# Refining a minibinder against an ECF-type sigma factor

The binder covers a broad, mostly helical surface of an RNA polymerase ECF-type sigma factor from Bacteroidota, where aromatic and aliphatic side chains lie among lysines and arginines.

Target sequence: MEDRQLISQMKKRDRNALKDVYTGYKSEFFRFASRYTSDDVVLEDIFQDAIIVLYENALSGKLDELKSSLKTYLFSVGKFMIFKKFRDTKELTTDEDYVFDQNEITVINDVHEDEGPNEYQKKLVENFKKLGDKCREILELFYLEGLKIDEIMRVQGYENKNVVKSQKSRCLKSLKDLILKHNG

The starting binder has 71 residues and three helices: DEEDKSMKIVIDILYIVYEAEKKGLRLSNEQMERLMRLLQKFIKMGSSDAFSELSDSDFRLIRNLFLEVLQ

The two are predicted to dock like this:
């Protein structure tokens, strides 16, 4: 179903739209979020809460001019909820932090597009490119897509899991060196 | 493990910055300095405990980047 159709159905309080979003994205969300936490109970709660935020924003009209895909928006909301949960594990705040997450989502336009060229940003991106295609690919598959080492081995045709582990370790070291040596 | 959790956020932020540059979205020097300090903190701590030290302002910066850039 197209994103605009799902948003329109949510605005009409069509229960099938929420069910379609839940069933359509659950497996992918859990995989993408697996590197943040392995606790499936937490992931389920966050995924359901992210869908609620999506629904409420559709009803209020905040998604009428959505720049991203609905999936991208949903997963970003869930990712931020995971970050906030990790911050709050040492001290619980009120249910208002949950409502506050909605307000934080509404501040989408705080990125300053009209700023002049940022030398730090350009230099970081150039150095990240120099990391090499194989390094970026392993880091993407492992950290962004959530593939396990044996899945990366099969998809990329590596000889065994130890080769993948070694390559990942070298790539992480290179990435850490790049970041730690940057003026910061 | 705990290092993988902290590196997950580092990788997420790096890819958001990479995508922002491709789209011509420019962060201010102050925003980039804040992000670089956060990245270095996550790397040095090497654990999910680094999440507890993010200010509300840092969360909003990261969230806004994720929501504005990802499609």
């Amino acid at each position: 179903m197209e994103d605009r159709q799902l948003i329109s159905q949510m605005k009409k309080r069509d229960r099938n739209a929420l069910k379609d979003v839940y069933t359509g994205y659950k497996s992918e969300f859990f995989r993408f979020a697996s590197r943040y936490t392995s606790d499936d109970v937490v992931l389920e709660d966050i995924f359901q809460d992210a869908i609620i935020v999506l629904y409420e924003n559709a009803l209020s009209g905040k998604l009428d001019e959505l720049k991203s895909s609905l999936k991208t928006y949903l997963f970003s909301v869930g990712k931020f909820m995971i970050f906030k949960k990790f911050r709050d594990t040492k001290e619980l705040t009120t249910d208002e932090d949950y409502v506050f997450d909605q307000n934080e989502i509404t501040v989408i336009n705080d990125v300053h597009e009209d700023e002049g060229p940022n030398e730090y940003q350009k230099k970081l991106v150039e150095n990240f490119k120099k990391l090499g295609d194989k390094c970026r690919e392993i880091l993407e598959l492992f950290y962004l897509e959530g593939l396990k080492i044996d899945e990366i081995m099969r998809v990329q045709g590596y000889e065994n899991k130890n080769v993948v582990k070694s390559q990942k370790s070298r790539c992480l070291k290179s990435l850490k060196d790049l970041i730690l040596k940057h003026n910061g | 493990d705990e290092e993988d959790k902290s590196m997950k956020i580092v990788i997420d932020i790096l890819y958001i910055v990479y995508e922002a540059e491709k789209k011509g979205l420019r962060l201010s020097n102050e925003q980039m300095e804040r992000l670089m300090r956060l990245l270095q903190k996550f790397i040095k701590m090497g654990s999910s405990d680094a999440f507890s030290e993010l200010s509300d302002s840092d969360f909003r910066l990261i969230r806004n980047l994720f929501l504005e850039v990802l499609q």

All structures and effects on binding described here are computed predictions, not measurements.

## Design 1

Leu27 to Ile changes a loop residue whose backbone hydrogen-bonds to target Asn118 and Gln121. Asn29 to Asp changes a helix 2 residue that only grazes this region.

The predicted interaction keeps about the strength of the starting design, which remains the running best. Ile27 retains the bond to target Gln121 and packs against it, while Asp29 bonds to the backbone of target Tyr120. These gains may offset the lost bond to target Asn118.

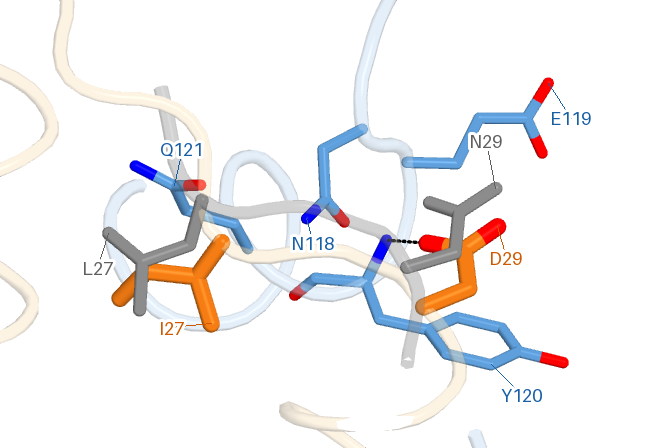
Leu27 to Ile and Asn29 to Asp, with old side chains gray, new ones orange, and target Asn118, Tyr120 and Gln121 blue. The close-ups each come from a single predicted structure, whose polar contacts are dashed; some don't hold up in repeat predictions, and the text doesn't count them.

## Design 2

Leu27 to Arg alters the same loop, alongside Gln31 to Thr and Gln40 to Leu in helix 2. Gln31 has no steady contact, whereas Gln40 hydrogen-bonds to the backbone of target Ile179 and His182.

This set is predicted to underperform the running best severely, with no reliable binding arrangement. Leucine cannot make glutamine's side-chain hydrogen bonds, which may contribute.

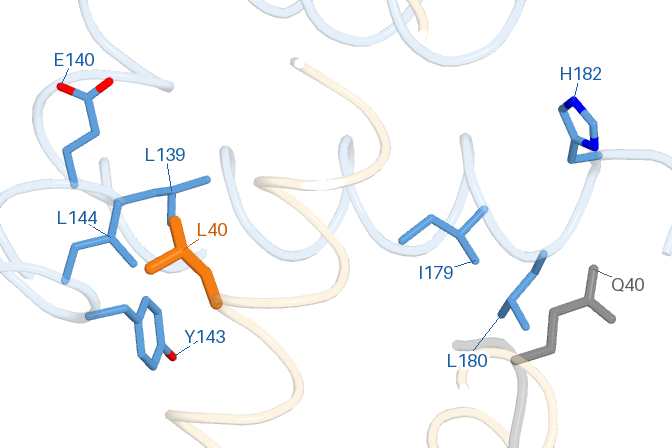
Gln40 to Leu, overlaid on the earlier pose near target Ile179, Leu180 and His182.

## Design 3

Leu39 to Asn changes a helix 2 residue that brushes target Ile179. Phe51 to Tyr changes a loop residue resting against target Phe83 and Phe86.

The pair is predicted to enhance affinity and becomes the running best. Tyr51 lies against target Phe80 and Phe83, and its backbone bonds to target Arg87; Asn39 stays peripheral. A better-seated loop is plausible, though neither substitution is tested alone.

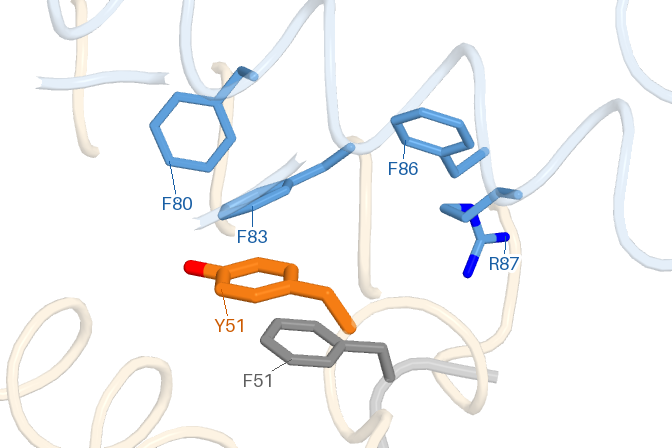
Phe51 to Tyr beside target Phe80, Phe83, Phe86 and Arg87.

## Design 4

Lys8 to Glu and Val17 to Ala in helix 1 accompany Glu68 to Lys in helix 3. Lys8 touches target Tyr36 and Phe83, Val17 touches target Gln121 and Leu124, and Glu68 has no stable partner.

The computed verdict is improved binding, and all three carry forward. Glu8 hydrogen-bonds to target Tyr36 and forms a salt bridge with target Lys79. Ala17 still meets target Leu124, and Lys68 reaches target Val111. Replacing a positive charge with a negative one near a target lysine probably helps, although the credit cannot be separated.

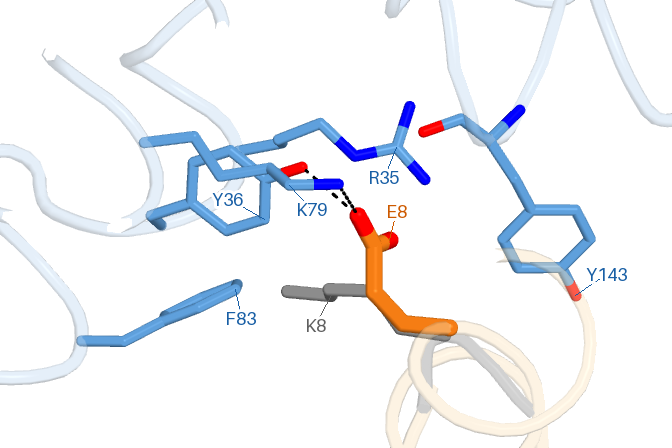
Lys8 to Glu near target Tyr36, Lys79 and Phe83.

## Design 5

Glu8 to Ile comes with Leu35 to Lys and Leu67 to Tyr. Glu8 bonds to target Tyr36 and Lys79, Leu35 in helix 2 skims target Leu124, and Leu67 in helix 3 nestles against target Tyr73, Ser76 and Val77.

With these substitutions, predicted binding weakens sharply, and the binder's placement becomes uncertain. Isoleucine cannot form the salt bridge, and tyrosine may be too bulky for the leucine's site.

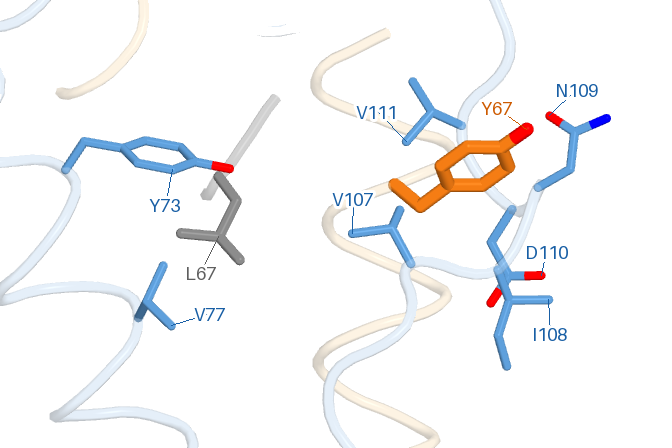
Leu67 to Tyr, overlaid on the earlier pose near target Tyr73, Val77 and Ile108.

## Design 6

Leu14 to Asn, Met36 to Phe and Ile62 to Leu alter one residue per helix. Leu14 contacts target Leu124, Phe128 and Leu175; Met36 contacts target Tyr120, Lys123 and Leu124; Ile62 contacts target Phe80.

Should these substitutions be made, recognition is expected to deteriorate greatly. No dependable complex emerges. Burying a polar amide in the hydrophobic patch around position 14 is one likely cost.

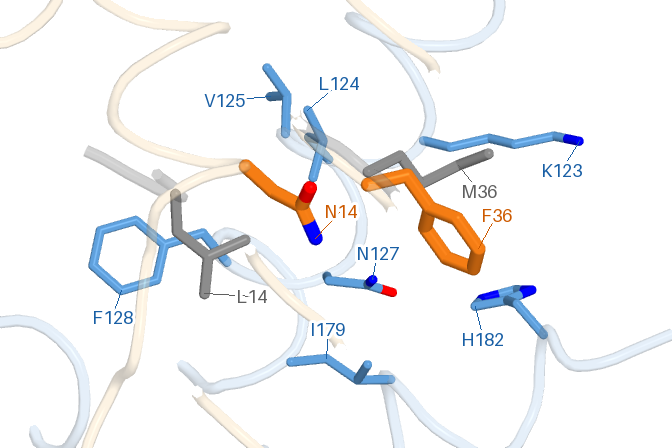
Leu14 to Asn and Met36 to Phe, overlaid on the earlier pose near target Lys123, Leu124 and Phe128.

## Design 7

Leu27 to Ile returns with Ser28 to Thr and Glu33 to Ala. The loop backbone at Leu27 and Ser28 bonds to target His112, Asn118 and Gln121, while Glu33 in helix 2 leans on target Tyr120.

The modelled interaction loses much of its strength against the running best and has no clear geometry. Since Ile27 is tolerated in design 1, the trouble may be threonine, or two adjacent beta-branched residues straining the loop.

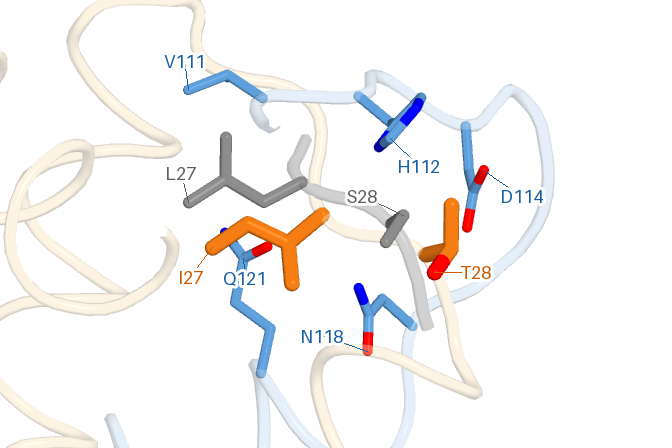
Leu27 to Ile and Ser28 to Thr, overlaid on the earlier pose near target His112, Asn118 and Gln121.

## Design 8

Leu14 to Lys is paired with Tyr51 to Trp. Leu14 sits against target Leu124, Phe128 and Leu175, and Tyr51 against target Phe80 and Phe83.

The pair falls far below the running best in predicted binding and cannot be placed reliably. As in design 6, a polar group replaces Leu14, suggesting that this site needs a hydrophobic residue. Tryptophan's bulk may also interfere.

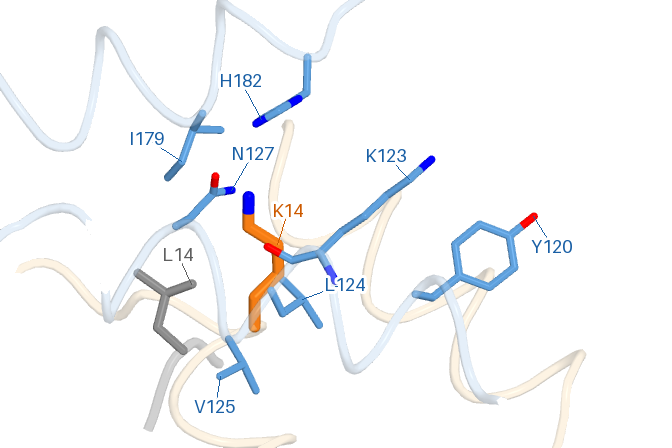
Leu14 to Lys, overlaid on the earlier pose near target Leu124 and Ile179.

## Design 9

Glu33 to Arg, Leu54 to Ile and Lys68 to Leu come together. Glu33 touches target Tyr120, the loop backbone at Leu54 bonds to target Arg87, and Lys68 touches target Val111.

The set is predicted to roughly preserve affinity and is not carried forward. Arg33 and Ile54 keep the same partners, while Leu68 moves to target Ile108. Position 33 tolerates charge reversal, perhaps because its contact relies on packing.

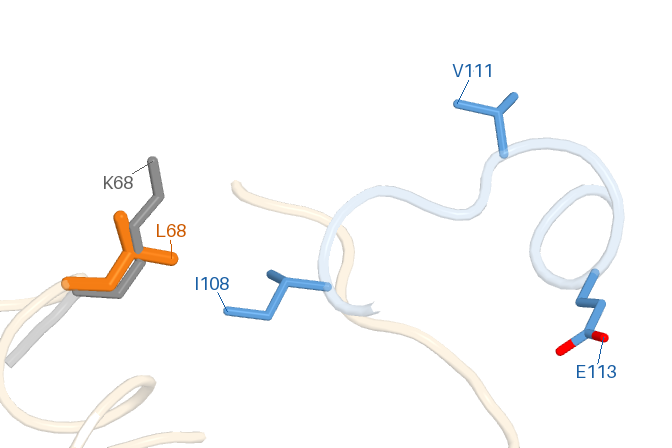
Lys68 to Leu beside target Ile108 and Val111.

## Design 10

Ile11 to Val shortens a helix 1 residue touching target Leu139, Tyr143 and Leu144. Phe66 to Tyr adds a hydroxyl to a helix 3 ring touching target Ser76, Phe80 and Leu144.

The computed verdict is improved binding, making this the running best. Tyr66 keeps the same partners, and Val11 retains only target Tyr143. Elsewhere, binder Met7 gains target Leu175, and the backbone of binder Leu70 bonds to target Ser68, but other contacts disappear. The contacts do not clearly explain the gain.

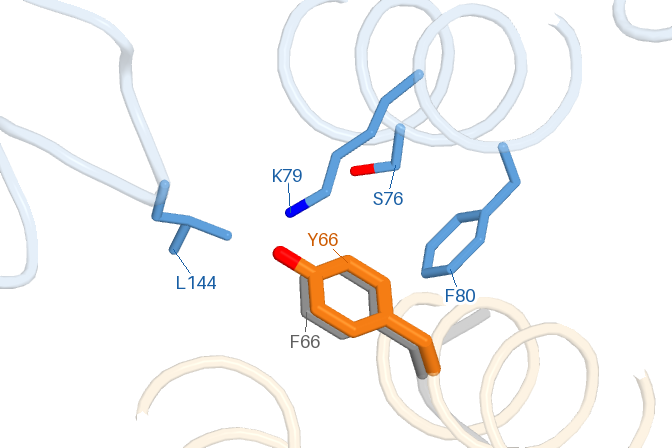
Phe66 to Tyr among target Ser76, Lys79, Phe80 and Leu144.

## Design 11

Glu3 to Gln changes a helix 1 residue salt-bridged to target Lys176. Ile62 to His changes one packed against target Phe80.

With this pair, predicted binding weakens greatly and the binder shifts. Gln3 hardly reaches target Lys176, and His62 has no steady contact. Losing both charge pairing and hydrophobic packing probably contributes.

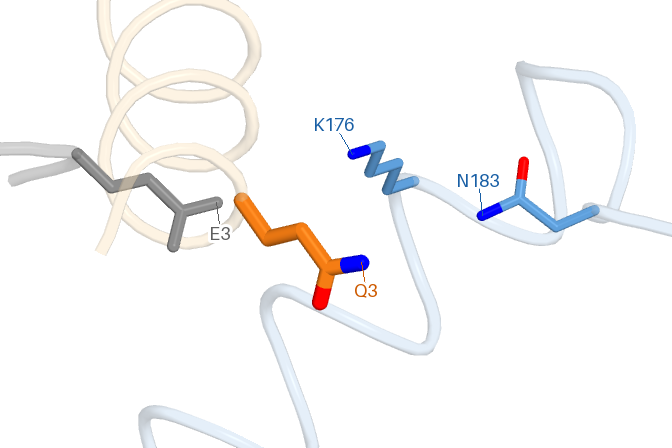
Glu3 to Gln near target Lys176 and Asn183, with the old binder overlaid on the new pose.

## Design 12

Asp56 to Ser and Phe59 to Val both lie in helix 3. Asp56 forms a salt bridge with target Arg87, and Phe59 spans target Phe80, Phe83, Lys84 and Arg87.

Recognition is expected to deteriorate with these substitutions, so the running best stands. Both smaller side chains make only glancing contact, and binder Tyr51 loses its hold on target Phe80 and Arg87. This patch seems to favor a large ring with an acid nearby.

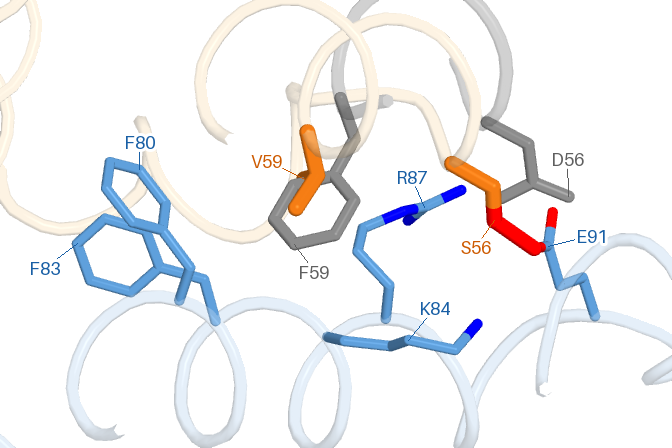
Asp56 to Ser and Phe59 to Val facing target Phe80, Phe83, Lys84 and Arg87.

## Design 13

Glu33 to Ala and Ile43 to Ala trim helix 2. Glu33 touches target Tyr120, and Ile43 touches target Lys176, Ile179 and Leu180.

The predicted interaction keeps about the strength of the running best, which stays in place. The alanines retain all these partners except target Lys176, so long side chains seem dispensable here. This also makes Ala33 a less likely cause of the loss in design 7.

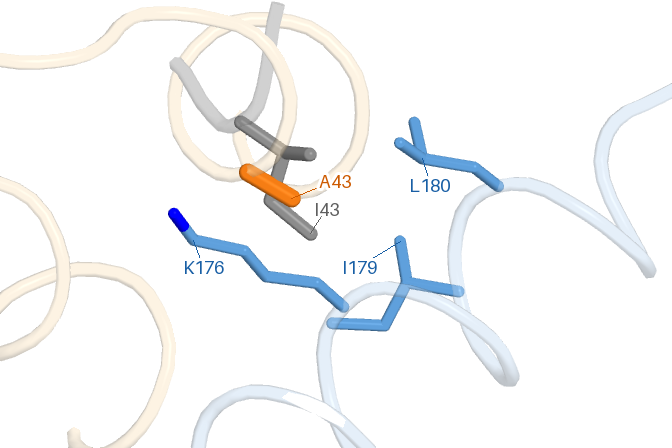
Ile43 to Ala beside target Lys176, Ile179 and Leu180.

## Design 14

Gln31 to Gly accompanies Phe59 to Lys. Gln31 only brushes target Thr106, while Phe59 covers target Phe80, Phe83, Lys84 and Arg87.

This set is predicted to underperform the running best by a wide margin, leaving no trustworthy pose. Lysine removes the ring and may be repelled by target Lys84 and Arg87; glycine may also destabilize helix 2.

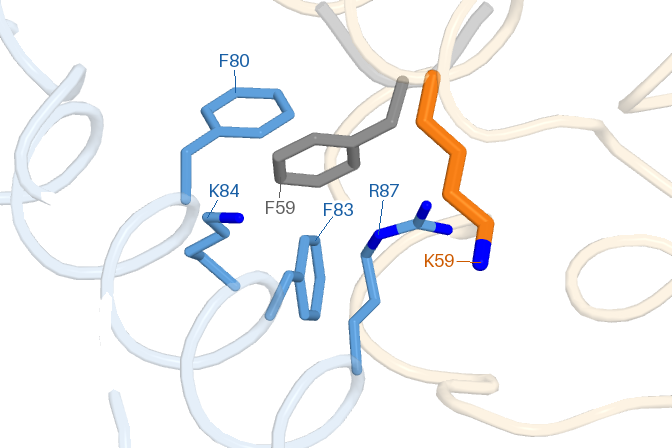
Phe59 to Lys, overlaid on the earlier pose near target Phe80, Phe83, Lys84 and Arg87.

## Design 15

Ala17 to Ser is combined with Gln71 to Tyr. Ala17 touches target Leu124, and the terminal Gln71 hydrogen-bonds to target Tyr73 and, backbone to backbone, to target Lys67.

The pair is predicted to reduce affinity and is set aside. Ser17 makes only faint contact, while Tyr71 lies against target Glu65, Leu66 and Tyr73 without the former hydrogen bonds. The added packing apparently does not repay these losses.

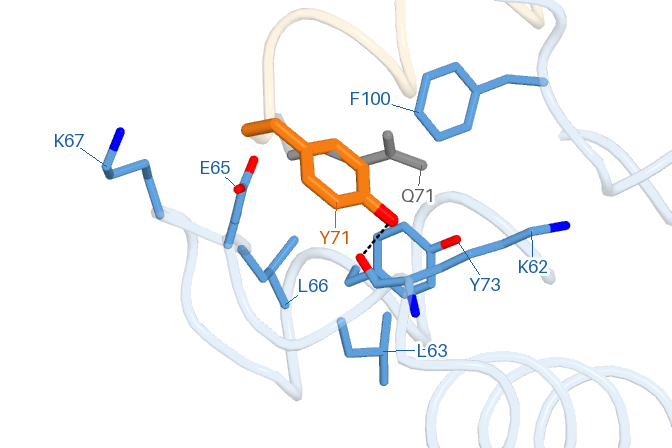
Gln71 to Tyr near target Glu65, Leu66, Lys67 and Tyr73.

## What this target wants from a binder

Design 10 is the overall best, with predicted binding far better than the start. It carries Lys8 to Glu, Ile11 to Val, Val17 to Ala, Leu39 to Asn, Phe51 to Tyr, Phe66 to Tyr and Glu68 to Lys.

Final sequence: DEEDKSMEIVVDILYIAYEAEKKGLRLSNEQMERLMRLNQKFIKMGSSDAYSELSDSDFRLIRNLYLKVLQ

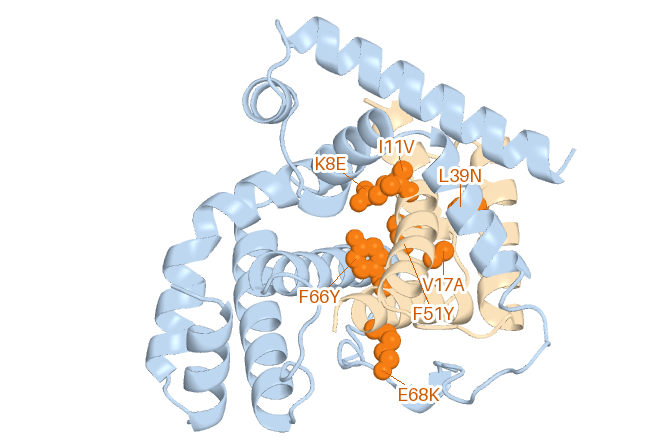
The final complex, with the target pale blue, the binder pale orange, and side chains that differ from the start as orange spheres.

Because substitutions come in groups, preferences at single positions are inferences. The predictions favor hydrophobic anchors on the binder: Leu14 against target Leu124, Phe128 and Leu175; Leu67 against target Tyr73 and Val77; and Tyr51, Phe59, Ile62 and Tyr66 around target Phe80. They also favor acids at binder positions 3, 8 and 56, facing target Lys176, Lys79 and Arg87 respectively, and hydrogen-bonding glutamines at 40 and 71.

Binder positions 33, 43 and 68 appear more permissive. The predictions disfavor polar residues at 14, loss of the ring at 59, removal of those salt bridges, and adjacent beta-branched residues at 27 and 28.